The target is a response regulator from Alphaproteobacteria, a member of a protein family that relays signals in bacterial two-component systems. The site in question is a patch of helix and neighbouring loops, approached here by an 80-residue minibinder.

Target sequence: MTRKILVVEDEIFVAAEIEHVIEEMGFTPIGIAPDAQTALALASHADVALVDLNLQDGPTGITIGQILAQTHGVTVLFMTANPSQLGDGVPGTVGVLPKPVTDRELRAAVAYAVARRDAAEATPPHRLKLFNWAGAATSAS

Starting binder sequence: QRKRYSVEILGEYRLDKINPSYIVFKMNVTDEDGNTTPVPRARLFVRRSKVTGEPEFVFEDLETGDKYVVKPEDVVFVPQ

Here is the predicted structure of the unmutated complex.
Amino acid sequence: MTRKILVVEDEIFVAAEIEHVIEEMGFTPIGIAPDAQTALALASHADVALVDLNLQDGPTGITIGQILAQTHGVTVLFMTANPSQLGDGVPGTVGVLPKPVTDRELRAAVAYAVARRDAAEATPPHRLKLFNWAGAATSAS
Amino acid sequence: QRKRYSVEILGEYRLDKINPSYIVFKMNVTDEDGNTTPVPRARLFVRRSKVTGEPEFVFEDLETGDKYVVKPEDVVFVPQ
Repeated sequence: MTRKILVVEDEIFVAAEIEHVIEEMGFTPIGIAPDAQTALALASHADVALVDLNLQDGPTGITIGQILAQTHGVTVLFMTANPSQLGDGVPGTVGVLPKPVTDRELRAAVAYAVARRDAAEATPPHRLKLFNWAGAATSAS
Repeated sequence: QRKRYSVEILGEYRLDKINPSYIVFKMNVTDEDGNTTPVPRARLFVRRSKVTGEPEFVFEDLETGDKYVVKPEDVVFVPQ
């Protein structure tokens, strides 16, 4: 089967729309996590996670994304109305796509995150801000 | 042809024990006559309408297989 994608989002209609796109692209949605407890319960099953910053249990999305990336090896892409809350970014995560997100942008972002995981080429959507560890610290590997 | 329903989502979401890829919740579904049916295991998904081709929100009763197409404005969240 294909890459498994976790949706970390507490607005259930938004989350359901994202899962629909994931399925149409041929990937496997593994569930919706509206809070940190649920996200961490699903973490070991995920290849990729789409993470909002403000959730049912508060502004926990940054911490969730960090744990998913650093502890579970998940490819993390943030999607939020408040991208400035990420500052310079979260070490180990891909980047942030500011909401509102069009269908085309969502599909491109998902494809890019999967390609990063597969060590394949893909063009990220224009508005995806990549966190620049490689650009700023390429010699530090 | 299609009846209009309203939905009350009750309490917290949880992982479904039968299909753990689903997030499930309790809901009450009320028809146009005011009759309310409690649904202890429900999920929400999106599908394309076969009539319009547009995405539509579907609430599914996982015990019966019944499906309710409901617009977001007809859904409320009820704290438990």

On the target, the helical part of the site presents nonpolar Ile12, Phe13 and Ala16, followed by polar Glu17, Glu19, His20 and Glu24. Loops contribute Ile30, Ile32, Pro34 and Gln56, with helical Thr38 nearby. All structures and outcomes here are computed, with a prediction rather than an experiment deciding each comparison. Each mutant is made from and compared with the best design so far, called the reference.

The first mutant has proline in place of Tyr13, a binder loop residue resting against the target's Ile12 and Pro34. The calculation strongly disfavors it, and the starting design remains the reference. No reliable binding pose emerges, so there are no new contacts to read. In this sequence context, the loop may cope poorly with losing the aromatic ring or gaining proline's backbone restriction.

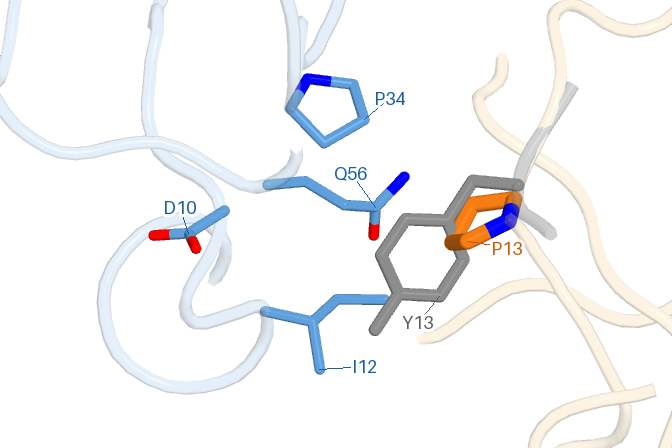
Proline in place of Tyr13, overlaid on the reference pose near target Ile12, Pro34 and Gln56, with the old side chain gray, the new one orange and target residues blue. Here and below, any dashes link polar atoms that lie close in one sampled model; the text follows the consensus of the predictions, so the two can differ.

Next comes lysine in place of Pro72, which lies in a binder loop against the target's Phe13. This mutant is strongly favored and becomes the reference. Lysine touches the same ring, so the contacts alone do not explain the gain. A freer backbone may help, as might a positive charge near an acidic stretch of the target.

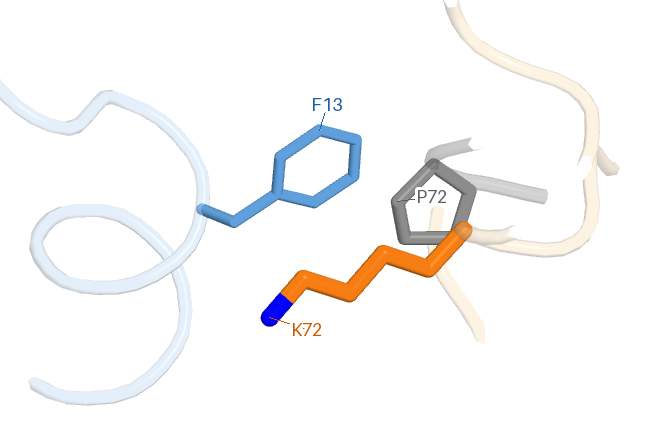
Lysine in place of Pro72, beside target Phe13.

Two binder loop substitutions follow together: alanine in place of Glu12, which grazes target Gln56, and phenylalanine in place of Ile23, which lies against target Ile32 and Pro34. The pair is disfavored and set aside. Ala12 has no lasting contact, while Phe23 additionally reaches target Ile12 and binder Ser21 gains a backbone hydrogen bond to target Ile32. However, binder Tyr13 leaves target Ile12, and binder Phe59 and Phe77 leave target Phe13. The larger ring may shift the interface, though neither substitution is tested alone.

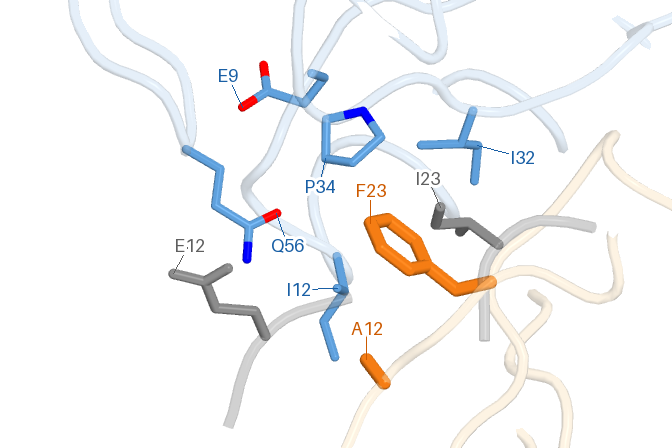
Phenylalanine in place of Ile23 and alanine in place of Glu12, with target Ile12, Ile32, Pro34 and Gln56.

Tyrosine in place of Leu15 alters a binder loop residue that touches the target's Thr38. The calculation disfavors it, so leucine stays. Tyrosine still meets Thr38, suggesting that its ring and hydroxyl add bulk without finding a useful new partner.

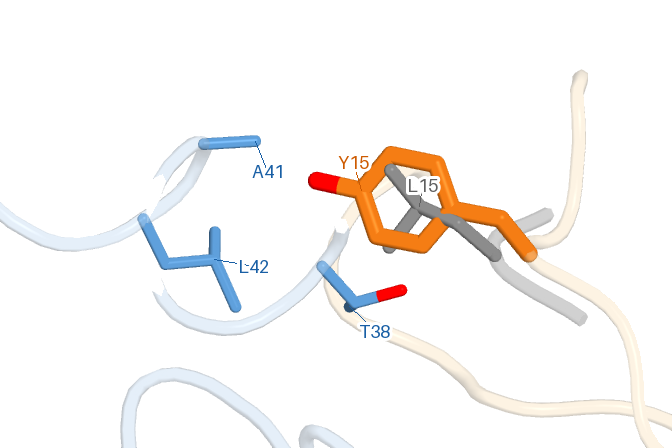
Tyrosine in place of Leu15, near target Thr38, Ala41 and Leu42.

With leucine in place of Ile23, the binder changes where its loop covers the target's Ile32 and Pro34. This mutant is favored and becomes the reference. Leucine keeps both partners. The two side chains are equal in size but branch at different carbons, so a better fit of shape is the likely reason.

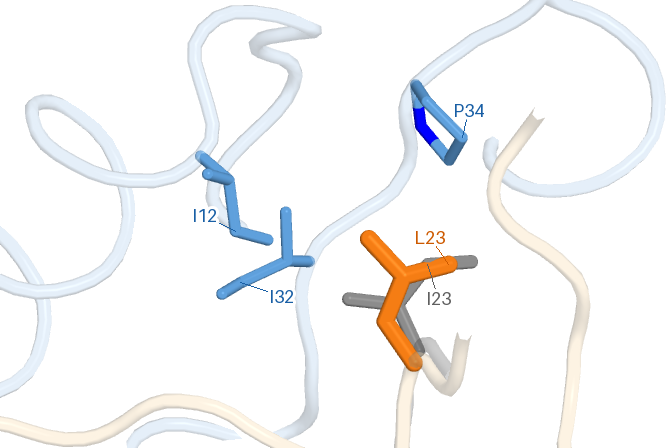
Leucine in place of Ile23, with target Ile12, Ile32 and Pro34.

The next mutant combines glutamine in place of Leu23, against target Ile32 and Pro34, with arginine in place of Phe45, a binder strand residue that only brushes target Ala16. It is strongly disfavored, and neither substitution is kept. Gln23 touches Ile32 and hydrogen-bonds to its backbone but loses Pro34. Arg45 forms salt bridges with target Glu19 and Glu23, and binder Phe25 gains contact with target Ile12. Polar groups must shed water to pair up, so the new bonds may not repay the lost nonpolar packing, although either substitution could be responsible.

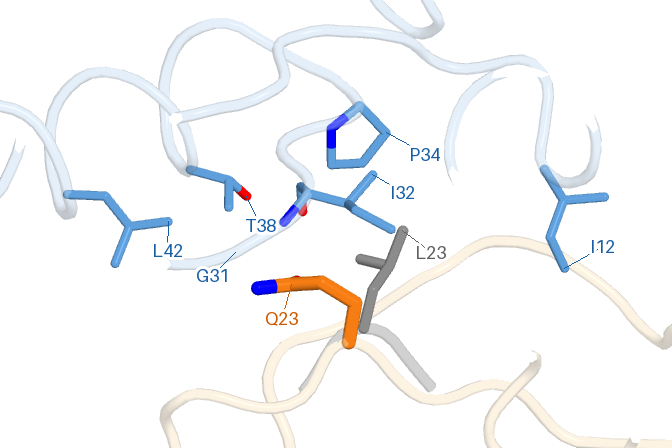
Glutamine in place of Leu23, with target Ile12, Gly31, Ile32 and Pro34.

Proline in place of Tyr13 now appears alongside glutamine in place of Leu15. In this binder loop, the tyrosine touches target Ile12 and Pro34, and the leucine touches target Thr38. The calculation favors the pair, and both enter the reference. Pro13 sits against Ile12 and makes a backbone hydrogen bond to target Gln56, while Gln15 keeps Thr38. Binder Ile9 and Phe25 also gain contact with Ile12, and binder Ser21 bonds backbone to backbone with target Ile32. Since the same proline fares badly in the starting design, its effect seems to depend on context, here some combination of binder Gln15, Leu23 and Lys72.

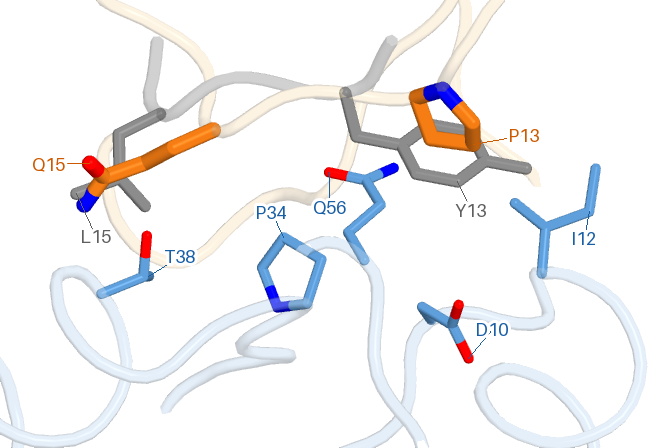
Proline in place of Tyr13 and glutamine in place of Leu15, with target Ile12, Pro34, Thr38 and Gln56.

Lysine in place of Glu12 reverses the charge of a binder loop residue that skims the target's Gln56. The calculation is essentially indifferent, and the reference stands. Lysine lies more fully against Gln56, but this contact appears to add little.

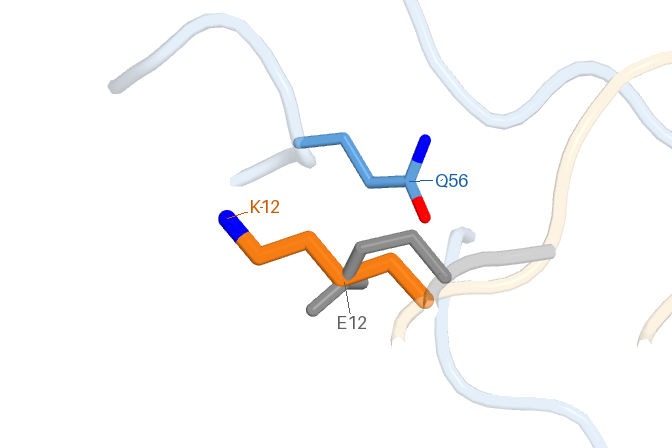
Lysine in place of Glu12, beside target Gln56.

Glycine in place of Leu44 removes a side chain on the binder's fourth strand that touches target Ile12, Phe13 and Ala16. The mutant is strongly disfavored and dropped. The binder adopts a different pose, with a backbone hydrogen bond between Gly44 and target Ile12. Leucine probably seats the binder by fitting this nonpolar patch, and glycine may also loosen the strand.

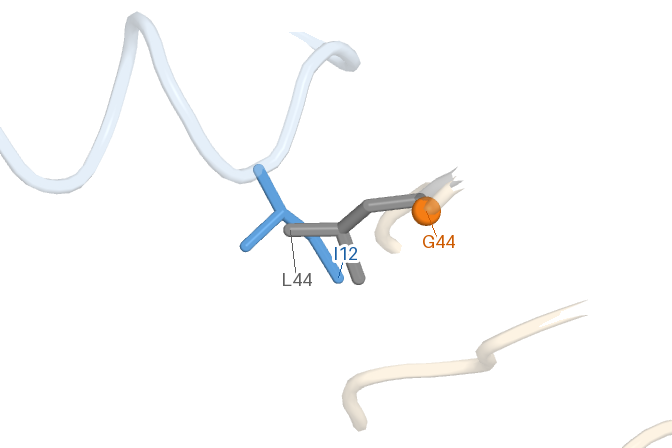
Glycine in place of Leu44 near target Ile12, with the reference binder overlaid on the new pose.

On the binder's fifth strand, methionine in place of Phe57 accompanies tryptophan in place of Phe59. Both original rings touch target Phe13, and Phe57 also meets target Glu17. The calculation strongly disfavors the pair, so both phenylalanines stay. Met57 keeps its partners, but Trp59 hardly reaches Phe13. Binder Lys72 gains a salt bridge to Glu17 and binder Ser21 meets target Ile30, while binder Ile9 and Pro13 lose target Ile12 and the bond to target Gln56 disappears. Reshaping one cluster may disturb another, though the two substitutions cannot be judged separately.

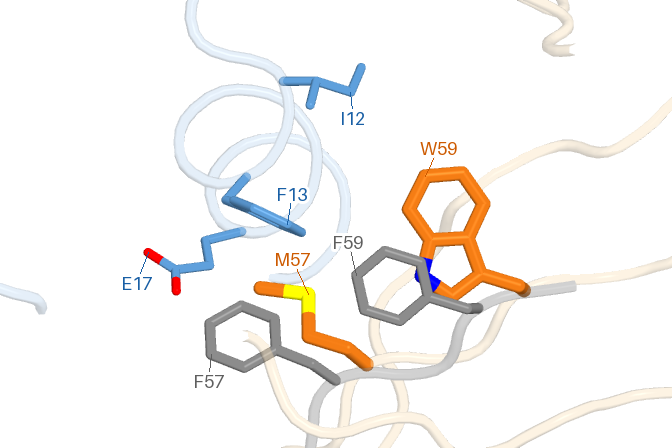
Methionine in place of Phe57 and tryptophan in place of Phe59, with target Ile12, Phe13 and Glu17.

Another mutant carries tyrosine in place of Val46 and alanine in place of Lys72. The valine, on the binder's fourth strand, touches target Ala16, Glu17 and His20, with a backbone hydrogen bond to His20, while the loop lysine touches target Phe13. This combination is strongly disfavored and discarded. Both new residues keep their packing partners, but the His20 bond is lost, as are the target contacts of binder Ile9 and Pro13. Tyrosine may crowd the helix, and losing the lysine may contribute too.

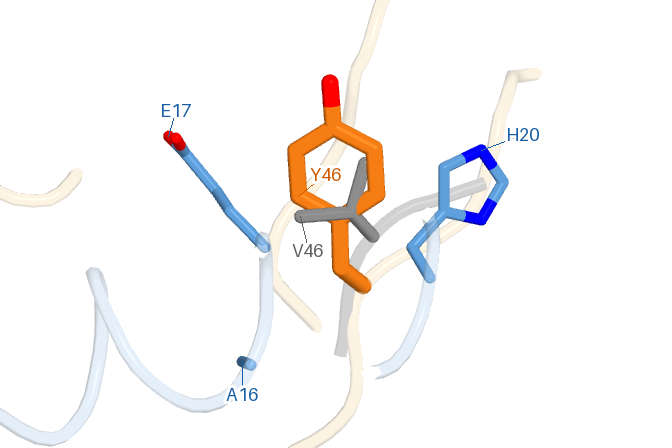
Tyrosine in place of Val46, with target Ala16, Glu17 and His20.

Glutamine in place of Leu44 is then paired with tyrosine in place of Phe77. Both original residues sit on binder strands and touch target Ile12 and Phe13, with leucine also reaching Ala16. The calculation strongly disfavors the mutant, leaving the reference unchanged. No dependable pose is predicted. Each substitution brings a polar group to a nonpolar patch, a plausible cost in either case.

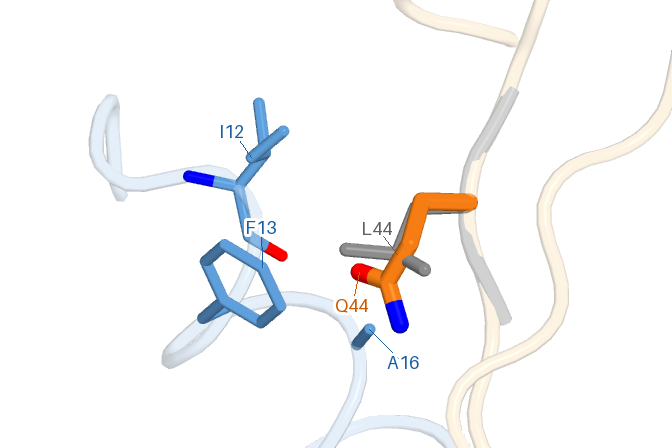
Glutamine in place of Leu44, overlaid on the reference pose with target Ile12, Phe13 and Ala16.

The following mutant has glutamate in place of Phe25, which meets target Ile12 from the binder's second strand, and tyrosine in place of Leu44, over target Ile12, Phe13 and Ala16. It is strongly disfavored and is not carried forward. The binder cannot be placed with confidence. A charge beside Ile12, an oversized ring at binder position 44, or both could account for this.

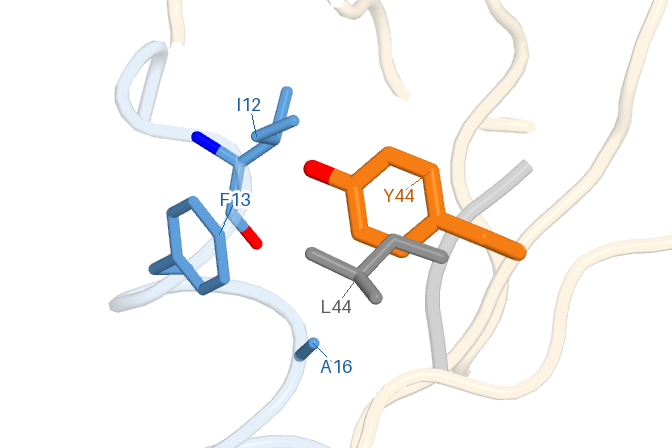
Tyrosine in place of Leu44, overlaid on the reference pose with target Ile12, Phe13 and Ala16.

Histidine in place of Val46 changes only the binder strand residue facing target Ala16, Glu17 and His20. The calculation strongly disfavors it, and valine stays. All three contacts and the backbone hydrogen bond to His20 persist, so they do not explain the drop. Together with the tyrosine mutant, this suggests that the position suits a compact, strand-favoring side chain better than a ring.

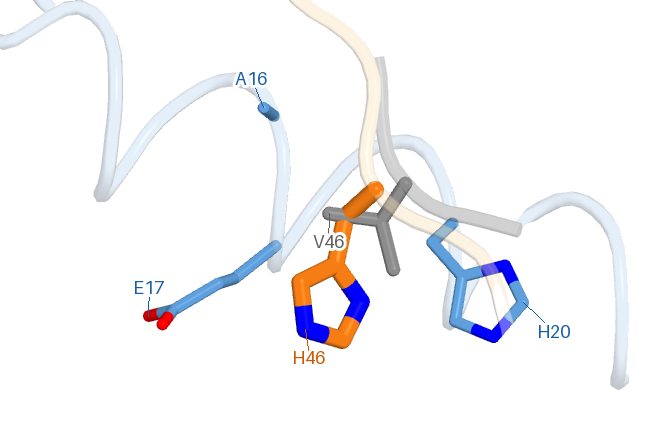
Histidine in place of Val46, with target Ala16, Glu17 and His20.

Histidine in place of Phe57 alters the binder strand residue lying against target Phe13 and Glu17. The result is about level with the reference, which is retained. His57 still touches Phe13 and now hydrogen-bonds to Glu17, which also gains a salt bridge from binder Lys72. These polar interactions may offset the smaller, less hydrophobic ring.

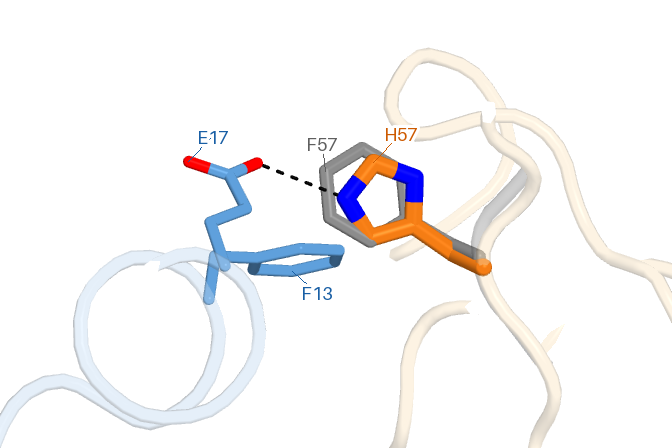
Histidine in place of Phe57, with target Phe13 and Glu17.

Aspartate in place of Glu12 shortens the binder loop side chain that grazes target Gln56. The calculation shows no clear preference, so glutamate remains. Aspartate makes the same marginal contact, consistent with a position that contributes little.

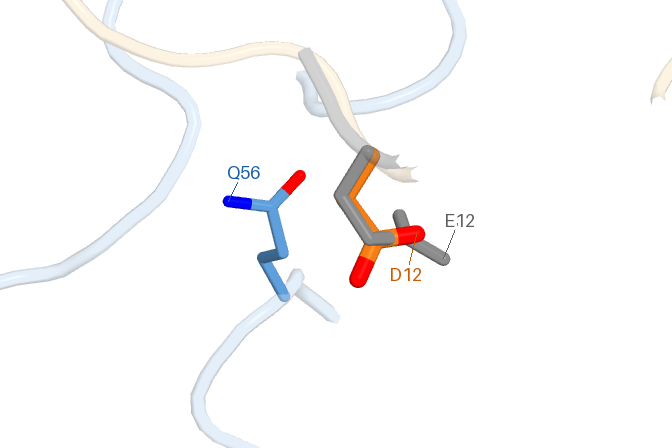
Aspartate in place of Glu12, beside target Gln56.

Tryptophan in place of Gln15 comes with methionine in place of Ser21. Of these binder loop residues, glutamine touches target Thr38 and serine shares a backbone hydrogen bond with target Ile32. The mutant is disfavored and set aside. Trp15 reaches target Leu42 as well as Thr38, while Met21 meets target Ile30 but lacks the backbone bond. The added bulk may pull the loop out of position, though which substitution matters is unresolved.

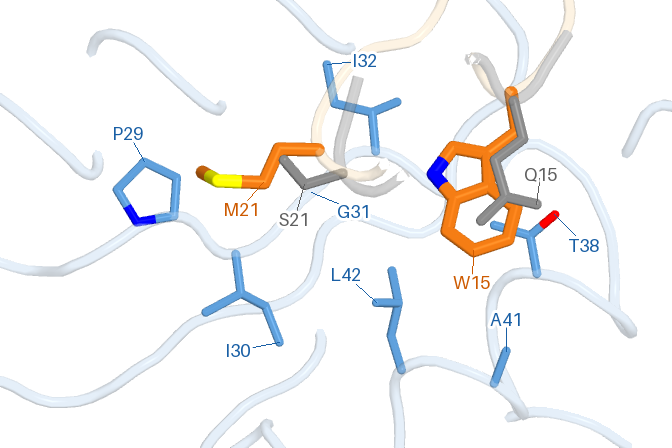
Tryptophan in place of Gln15 and methionine in place of Ser21, with target Ile30, Ile32, Thr38 and Leu42.

Alanine in place of Pro40 changes a binder loop residue with no persistent target contact. It is neither favored nor disfavored, and the reference holds. Alanine also finds no steady partner, and the loop appears to tolerate either residue.

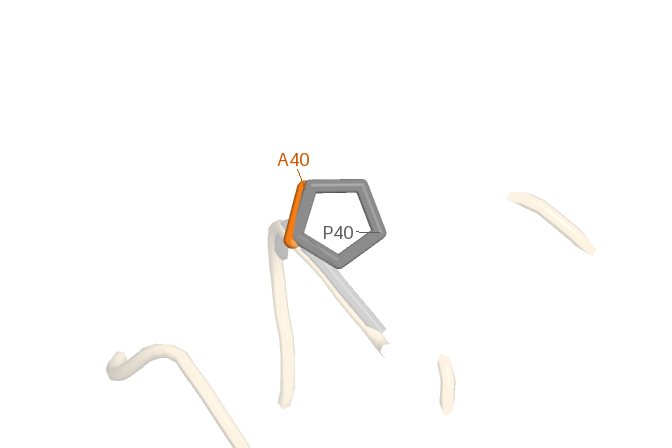
Alanine in place of Pro40, with no target residue near enough to be drawn.

The best design overall is therefore the reference carrying proline in place of Tyr13, glutamine in place of Leu15, leucine in place of Ile23 and lysine in place of Pro72. The calculation strongly favors it over the start and predicts its interface with confidence.

Final binder sequence: QRKRYSVEILGEPRQDKINPSYLVFKMNVTDEDGNTTPVPRARLFVRRSKVTGEPEFVFEDLETGDKYVVKKEDVVFVPQ

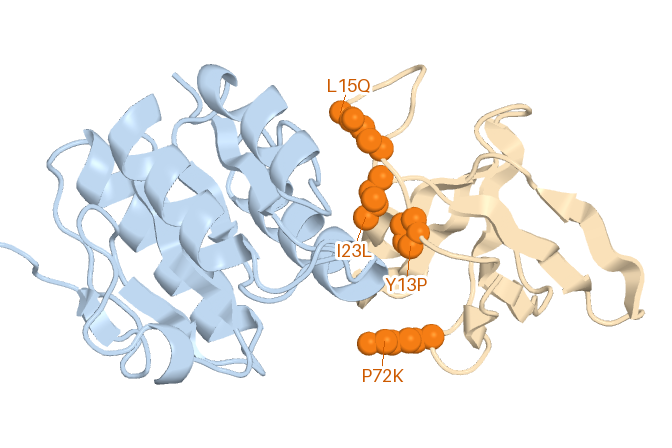
The whole final complex, with the target pale blue, the binder pale orange and side chains that differ from the start as orange spheres.

For this target, the predictions favor a closely fitted nonpolar surface around its Ile12, Phe13 and Ala16. Binder Leu44 touches all three, and compact Val46 continues along the helix to target His20. Binder Ile9, Phe25, Phe59, Val75 and Phe77 complete that surface, although their individual contributions are not isolated. Binder position 57 accepts phenylalanine or histidine, and lysine is much preferred to proline at 72. Over target Ile32 and Pro34, leucine is the preferred residue at binder position 23. Binder Pro13 and Gln15 are favored together once Leu23 and Lys72 are present, accompanied by backbone hydrogen bonds from binder Pro13 to target Gln56 and from binder Ser21 to target Ile32.

Binder positions 12 and 40 appear tolerant. The predictions argue against glycine at 44 and bulky rings at 15 or 46. Less directly, through paired substitutions, they also argue against polar or larger residues at 23 and 44, a charge at 25 and tryptophan at 59. Above all, they discourage trading fitted nonpolar packing and backbone hydrogen bonds for extra bulk or new salt bridges.